Client: Which surface of the target, a bacterial polymerase nucleotidyl transferase domain-containing protein, does this antibody Fv cover?

Target: MDKEKIIKILRDNRPLLARHHVRSLSVFGSVVRGKVGPSSDIDVLVEFEPGAAVGLFEFMRLKRELSELLGMEVDLGTPDALHPALRDDILREAVHVA

Starting Fv: VH: DVQLQESGPSLVKPSQTLSLTCSVTGDSVSRGLWSWIRKFPGNRLEYMGFVYSDGDTRYNPSLKSRISITRDTSKNQYYLDLNSVTTEDTATYYCANGQYDYWGQGTLVTVSA VL: DIVLTQSPATLSVTPGNSVSLSCRASQSILSLLHWYQQKSHESPRLLIKYTDDLESGIPSRFSGSGSGTDFTLSINSVETEDFGMYFCQQVYSGSRTFGGGTKLEIK

Co-folded model of the target and the binder:
Amino acid sequence: MDKEKIIKILRDNRPLLARHHVRSLSVFGSVVRGKVGPSSDIDVLVEFEPGAAVGLFEFMRLKRELSELLGMEVDLGTPDALHPALRDDILREAVHVA
Amino acid sequence: DVQLQESGPSLVKPSQTLSLTCSVTGDSVSRGLWSWIRKFPGNRLEYMGFVYSDGDTRYNPSLKSRISITRDTSKNQYYLDLNSVTTEDTATYYCANGQYDYWGQGTLVTVSA
Amino acid sequence: DIVLTQSPATLSVTPGNSVSLSCRASQSILSLLHWYQQKSHESPRLLIKYTDDLESGIPSRFSGSGSGTDFTLSINSVETEDFGMYFCQQVYSGSRTFGGGTKLEIK
């Protein structure tokens, strides 16, 4: 599974993201660097629609639905939750997918 | 190279619990998604459920409270328990990974008195 | 729950001819459909993921198309090794339903 395939899957299935109040998704880490094996996690950043009330349950539900969609474990996070020391580097390498 | 192998009894009596093991080599059950699928006589396939890396599960609603999928990361195995079986549960049982590109060879389980 | 209807139930073909197998969903599943081949006494073999993504090691004579509710598996110039059962699977909902299958047999 490379980043071009992930982009196509997510774009072809955008209505699934919209029902979770997703404004945008990006990928980073090993998938951007082309080092994804069968059991690799996929690092995903999500931004939600402004004003959406997304709690922990809904966030975990999106994480699981993305994992089921891709058949691979998704490590889902938000830009604000990134470690400050890594945030700029992660955001610089991140690729918009949906 | 990832390999999956089902093991367990080939004959189970009605009302008992069907218990199967999937042994995994070439990958770790502590990562990714791991599933069970069965094939009934007459070539009908049914997704049963899977287990996440953290031990959480998702099940086919048709199996609801009868099914349990668990794992043992120290043995690199995951398990199927299907409670209160009937002859309708006679099938070939497969384990498979979350992307469905690796499958076990399948094990036939007959439910009969 | 989402029902997948495969047609025809049996398809007889002379090797060298091309065929199309149909899978219809009872509601939109976007592009979230996989295709499998299963020969007698073998495990299912994944052919195509997400409607049209050909799995590594599968011959290029296999292709997939469709979206929403109507999906097609195409086999260009069928070979004798292609005979067997073909199943579609939706991966949109938690039931991850399979179709009833199409048997591809020699004419």
């Amino acid at each position: 599974m490379d980043k071009e395939k992930i982009i196509k899957i997510l774009r072809d299935n955008r209505p699934l993201l919209a029902r979770h109040h997703v404004r945008s998704l990006s990928v980073f880490g090993s998938v951007v660097r082309g080092k994804v094996g069968p059991s690799s996690d996929i690092d995903v950043l999500v931004e939600f629609e402004p004003g959406a009330a997304v709690g922990l349950f809904e966030f975990m539900r999106l994480k699981r639905e993305l994992s089921e969609l891709l058949g691979m474990e998704v490590d889902l996070g938000t830009p604000d939750a990134l470690h400050p020391a890594l945030r700029d580097d992660i955001l610089r390498e991140a690729v918009h997918v949906a | 190279d990832v390999q999956l192998q089902e093991s367990g009894p080939s004959l189970v009596k009605p009302s008992q619990t069907l218990s199967l093991t999937c042994s995994v080599t070439g990958d770790s059950v502590s990562r990714g998604l791991w599933s069970w699928i069965r094939k009934f006589p007459g070539n009908r396939l049914e997704y049963m459920g899977f287990v996440y890396s953290d031990g959480d599960t998702r099940y086919n609603p048709s199996l609801k409270s009868r099914i349990s999928i668990t794992r043992d990361t120290s043995k690199n195995q995951y398990y199927l328990d299907l409670n209160s079986v009937t002859t309708e549960d006679t099938a070939t049982y497969y384990c498979a990974n979350g992307q469905y590109d690796y499958w076990g060879q399948g094990t036939l389980v007959t439910v009969s008195a | 729950d989402i029902v997948l209807t495969q047609s025809p139930a049996t398809l007889s073909v002379t090797p060298g001819n091309s065929v199309s197998l149909s899978c219809r969903a009872s509601q939109s599943i976007l592009s979230l459909l996989h295709w499998y081949q299963q020969k007698s006494h073998e495990s299912p073999r994944l052919l195509i993921k997400y409607t049209d993504d050909l799995e590594s090691g599968i011959p290029s004579r296999f292709s997939g198309s469709g979206s929403g509710t109507d999906f097609t598996l195409s086999i260009n110039s069928v070979e004798t090794e292609d005979f067997g059962m073909y199943f579609c699977q939706q991966v949109y909902s938690g039931s991850r339903t399979f179709g009833g299958g199409t048997k591809l047999e020699i004419k």

Consultant: Two helical stretches, around Lys5 to Leu16 and Arg64 to Leu70, and loops at Pro38 to Asp41 and Gly71 to Glu73. H: and L: mark the binder's heavy and light chains, target residues have no prefix, and numbering is sequential along each chain. All structures and effects here come from computation, not experiment.

Client: Does H:Arg31Tyr + L:Asp53Gln damage the interface relative to the starting design, our reference?

Consultant: Yes, binding likely suffers badly. H:Tyr31 still lies against Ser39 but loses arginine's hydrogen bond. L:Gln53 trades a salt bridge to Lys5 for a bond to its backbone and contact with Ile9. Either swap could be responsible.

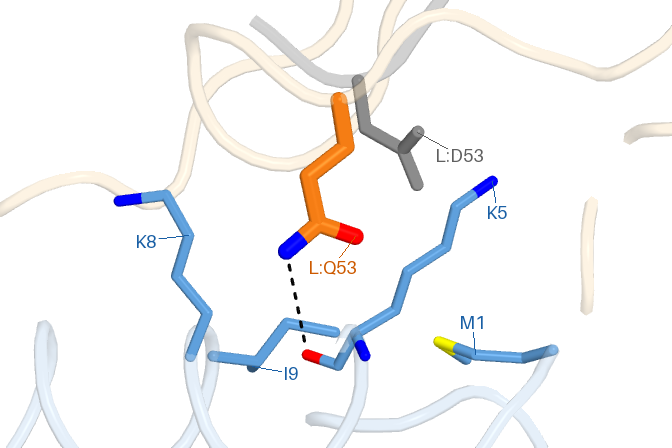
L:Asp53Gln beside Met1, Lys5, Lys8 and Ile9, with the old side chain gray, the new orange and the target blue. In every panel, a dashed line is a polar contact in that particular model; some don't hold up in repeat predictions, and the text doesn't count them.

Client: Does H:Ser53Gly make the binder stick better?

Consultant: Yes, predicted binding improves, and this becomes the reference. The CDR-H2 serine's hydrogen bond to Glu73 goes, but H:Leu33 gains contact with Gly71 and L:Arg96 bonds to the Glu68 backbone. Removing the side chain may let the loops settle closer.

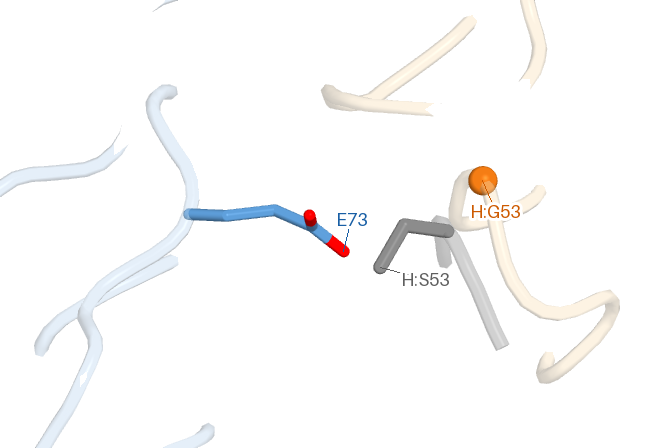
H:Ser53Gly beside Glu73.

Client: Explain what L:Leu30His does.

Consultant: It impairs predicted binding. The CDR-L1 leucine rests on Asn13, Pro15 and Leu16, whereas histidine only grazes Asp12 and Asn13, and neighboring L:Ser31 loses its bonds to Asn13. A polar ring probably suits this largely nonpolar spot less well.

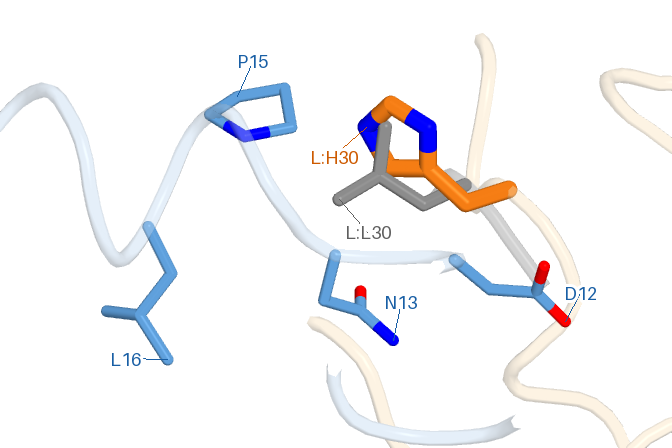
L:Leu30His with Asp12, Asn13, Pro15 and Leu16.

Client: Any benefit from H:Gly98Leu + L:Ser31Lys?

Consultant: None, the pair is a large predicted liability. The serine's two hydrogen bonds to Asn13 vanish, as does glycine's faint touch on Gly71, and neither replacement finds a stable contact. Both may be too bulky.

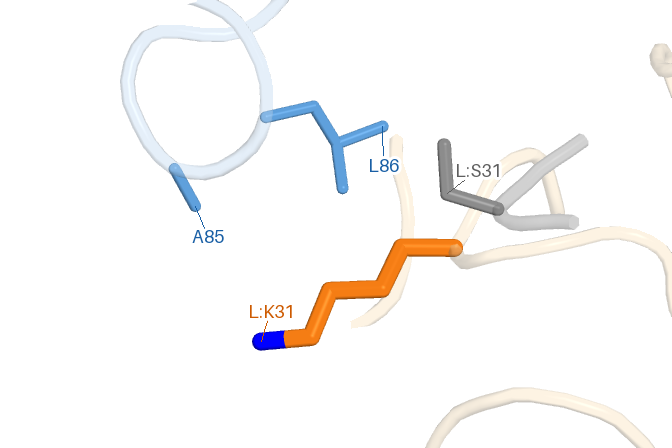
L:Ser31Lys near Ala85 and Leu86, with the old binder laid onto the new pose.

Client: Does H:Leu33Arg + H:Gln99Val harm the interface?

Consultant: Yes, binding likely suffers severely. Both original residues cover Gly71 and Met72, with leucine also reaching Glu68. The mutant has no reliable placement on the target, so its contacts cannot be read.

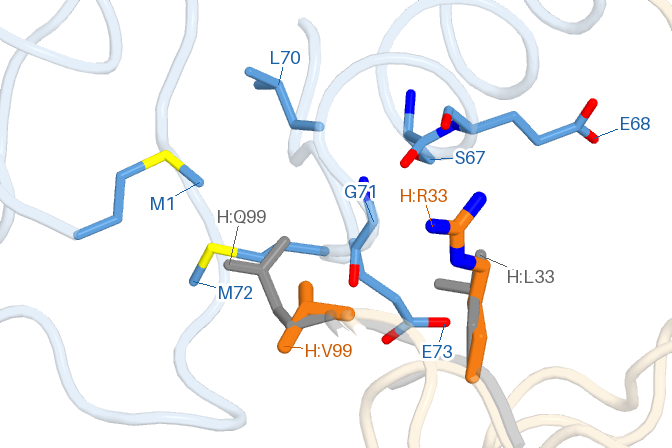
H:Leu33Arg + H:Gln99Val laid onto the earlier pose, around Glu68, Gly71 and Met72.

Client: Does H:Gln99His tighten binding?

Consultant: No, predicted binding is much worse. Histidine meets Gly71 and Met72 just as the CDR-H3 glutamine does, and the H:Gly32 backbone even gains a bond to Glu73. The contacts don't explain the drop.

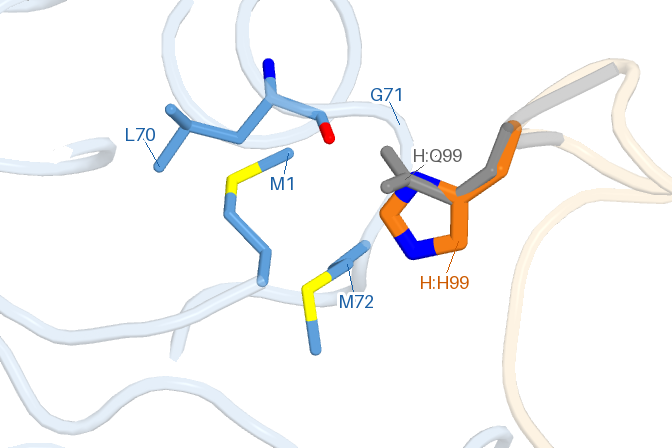
H:Gln99His beside Leu70, Gly71 and Met72.

Client: What does L:Leu54Ser do?

Consultant: It leaves predicted binding essentially unchanged, and the reference stays. Both residues merely brush Lys5, so this CDR-L2 side chain probably contributes little.

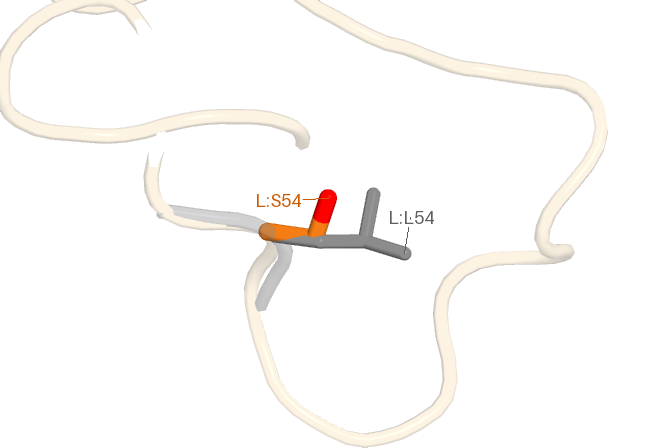
L:Leu54Ser, with no target residue close enough to draw.

Client: Any gain from H:Gln99Asn?

Consultant: None, it is a predicted liability. The shorter amide keeps Gly71 but loses Met72. Since histidine reaches both and still fares badly, glutamine's shape and flexibility may matter as well as its length.

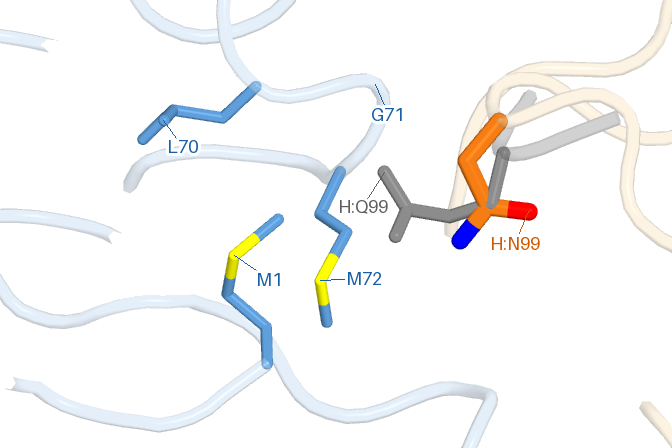
H:Gln99Asn beside Leu70, Gly71 and Met72.

Client: Does H:Asp27Pro damage the interface?

Consultant: No, it likely benefits binding, and becomes the reference. Proline gives up a hydrogen bond to Ser39, but H:Arg31 gains a salt bridge to Asp41 and H:Gly32 bonds to Glu73. That second bond also appears in weaker mutants, so the bridge, or a stiffer CDR-H1, is the likelier cause.

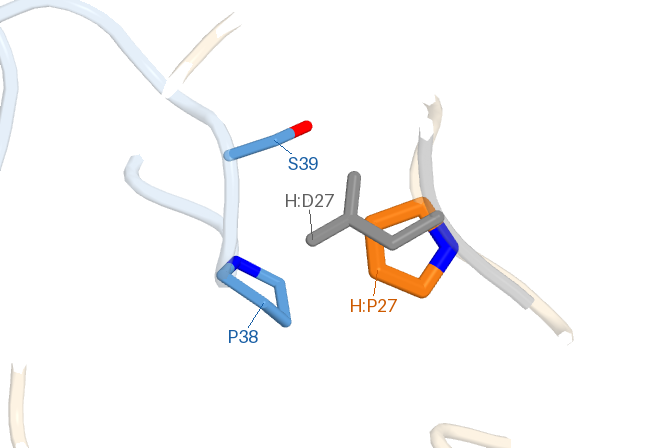
H:Asp27Pro beside Pro38 and Ser39.

Client: Does L:Asp52Leu + L:Tyr92Phe make it stick better?

Consultant: No, predicted binding is far worse. The aspartate's salt bridge to Lys8 and tyrosine's light touch on Leu16 and Arg19 disappear with no lasting replacement. L:Ser31 and L:Tyr50 also lose a hydrogen bond each, to Asn13 and Leu70 respectively, suggesting a wider loosening of the light chain's hold.

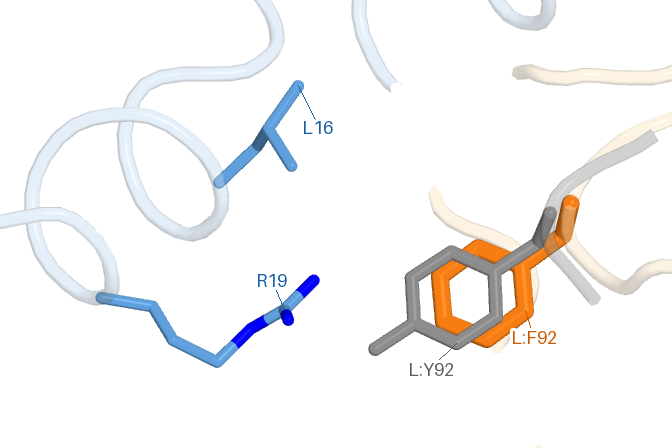
L:Tyr92Phe near Leu16 and Arg19.

Client: Explain the effect of H:Arg58Phe + L:Asp52Thr.

Consultant: It greatly impairs predicted binding. The reference has salt bridges from H:Arg58 to Glu68 and from L:Asp52 to Lys8, which neutral side chains cannot form. Losing both plausibly explains why no convincing bound arrangement emerges.

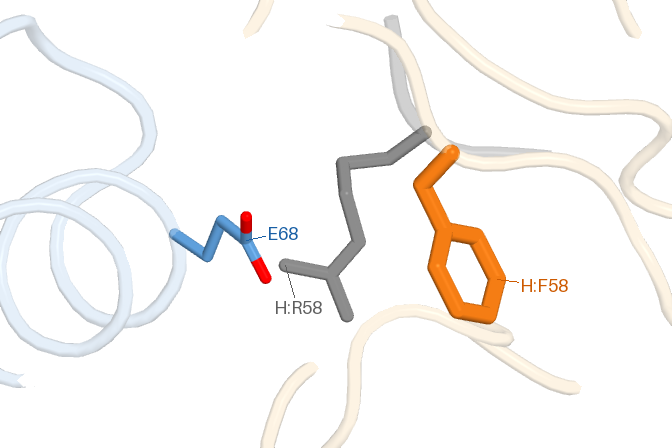
H:Arg58Phe laid onto the earlier pose, beside Glu68.

Client: Any benefit from L:Asp53Ile + L:Val91Ile?

Consultant: Yes, a predicted benefit, and the pair joins the reference. L:Ile53 gives up the Lys5 salt bridge but nestles against Lys5, Lys8 and Ile9, where the lysines' hydrocarbon stems can suit a nonpolar partner. L:Ile91 just reaches Leu69, while valine has no steady contact. Neither swap can be credited alone.

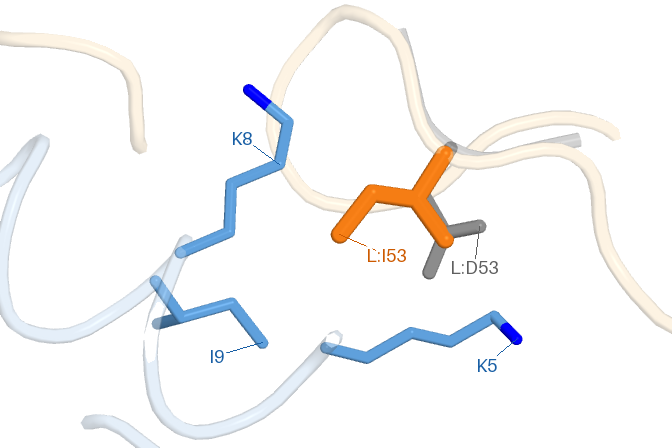
L:Asp53Ile against Lys5, Lys8 and Ile9.

Client: Does H:Leu33Ala + L:Asp52Thr hurt the interface?

Consultant: Yes, binding likely suffers heavily, with no dependable pose. Alanine is probably too small to replace leucine across Glu68 and Gly71 to Glu73, and threonine again removes the charge facing Lys8.

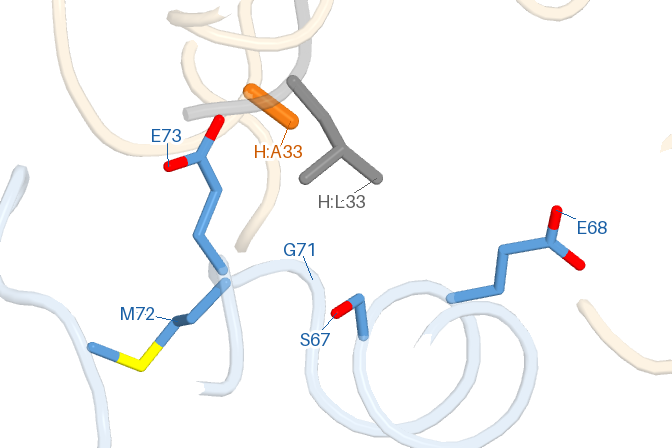
H:Leu33Ala near Glu68, Gly71, Met72 and Glu73.

Client: Does L:Leu32Glu + L:Tyr92Ile improve binding?

Consultant: No, predicted binding is much worse. Glutamate loses leucine's contact with Leu69 and hardly meets Asn13, while isoleucine loses tyrosine's contact with Leu16. L:Leu30 and L:Ser31 also let go of Asn13. A charge beside nonpolar Leu69 may be part of the cost.

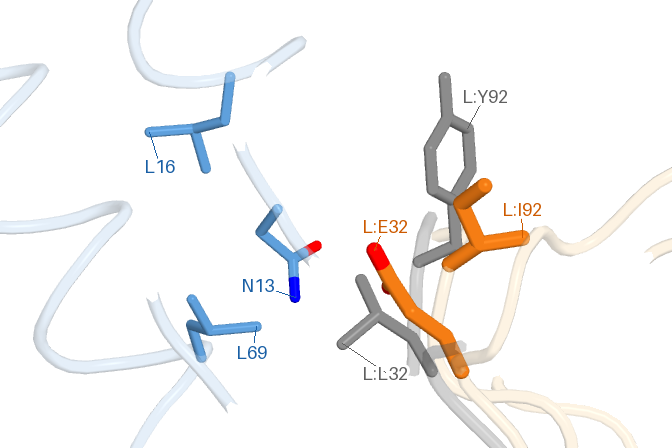
L:Leu32Glu + L:Tyr92Ile with Asn13, Leu16 and Leu69.

Client: What does L:Leu32Pro do to binding?

Consultant: It leaves predicted binding about the same, so the reference keeps leucine. Proline loses contact with Asn13, and L:Ser31 loses its backbone bond there, but Leu69 stays covered. That nonpolar contact seems to be this position's main job.

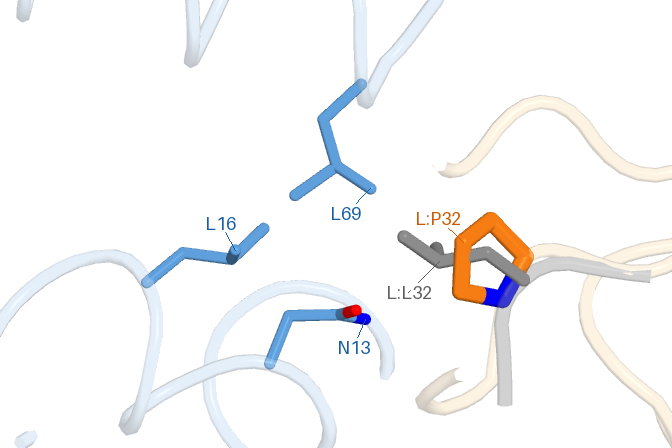
L:Leu32Pro with Asn13, Leu16 and Leu69.

Client: Any benefit from H:Leu33Tyr + H:Gly98Asn?

Consultant: None, it is a major predicted liability. Asparagine gains a bond to the Gly71 backbone, but tyrosine keeps only Glu68 and Gly71, losing Met72 and Glu73. H:Tyr52 also loses Ser67 and Glu73, and H:Val2 loses Pro38. The added bulk may push the heavy chain out of place.

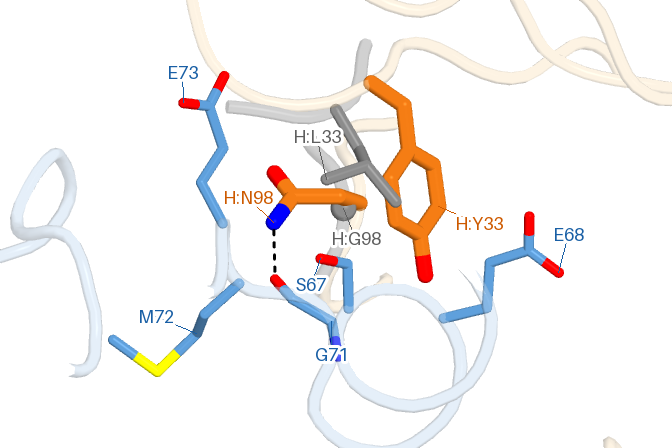
H:Leu33Tyr + H:Gly98Asn around Ser67, Glu68, Gly71, Met72 and Glu73.

Client: Which design is best overall?

Consultant: The one carrying H:Asp27Pro + H:Ser53Gly + L:Asp53Ile + L:Val91Ile. It is predicted to bind far better than the starting Fv, with a confidently modelled interface.

Final Fv: VH: DVQLQESGPSLVKPSQTLSLTCSVTGPSVSRGLWSWIRKFPGNRLEYMGFVYGDGDTRYNPSLKSRISITRDTSKNQYYLDLNSVTTEDTATYYCANGQYDYWGQGTLVTVSA VL: DIVLTQSPATLSVTPGNSVSLSCRASQSILSLLHWYQQKSHESPRLLIKYTDILESGIPSRFSGSGSGTDFTLSINSVETEDFGMYFCQQIYSGSRTFGGGTKLEIK

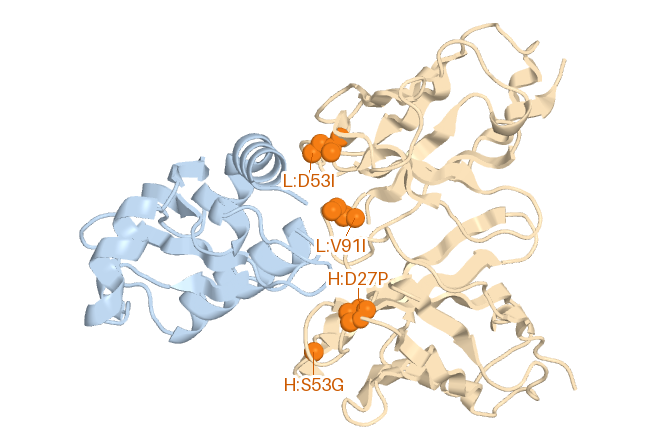
The final complex, target pale blue and binder pale orange, with side chains that differ from the start as orange spheres.

Client: So what does this target want from a binder?

Consultant: The predictions favor close packing surrounded by complementary charges. Around Gly71 and Met72, that means leucine at H:33 and glutamine at H:99. On the light chain, it means leucine at L:30 against Pro15 and Leu16, and leucine or proline at L:32 against Leu69, with L:Ser31 bonding to Asn13 and L:Tyr50 covering Ile9 and Leu69. The best design pairs H:Arg31 with Asp41, H:Asp54 and H:Asp56 with Arg64, H:Arg58 with Glu68, and L:Asp52 with Lys8.

Some polar contacts are expendable: the predictions favor glycine at H:53, proline at H:27, and isoleucines at L:53 and L:91 together. They argue against histidine at L:30 and histidine or asparagine at H:99. Replacing H:Leu33, L:Asp52 or L:Tyr92, or enlarging H:Gly98, also looks risky, though that evidence comes only from paired swaps.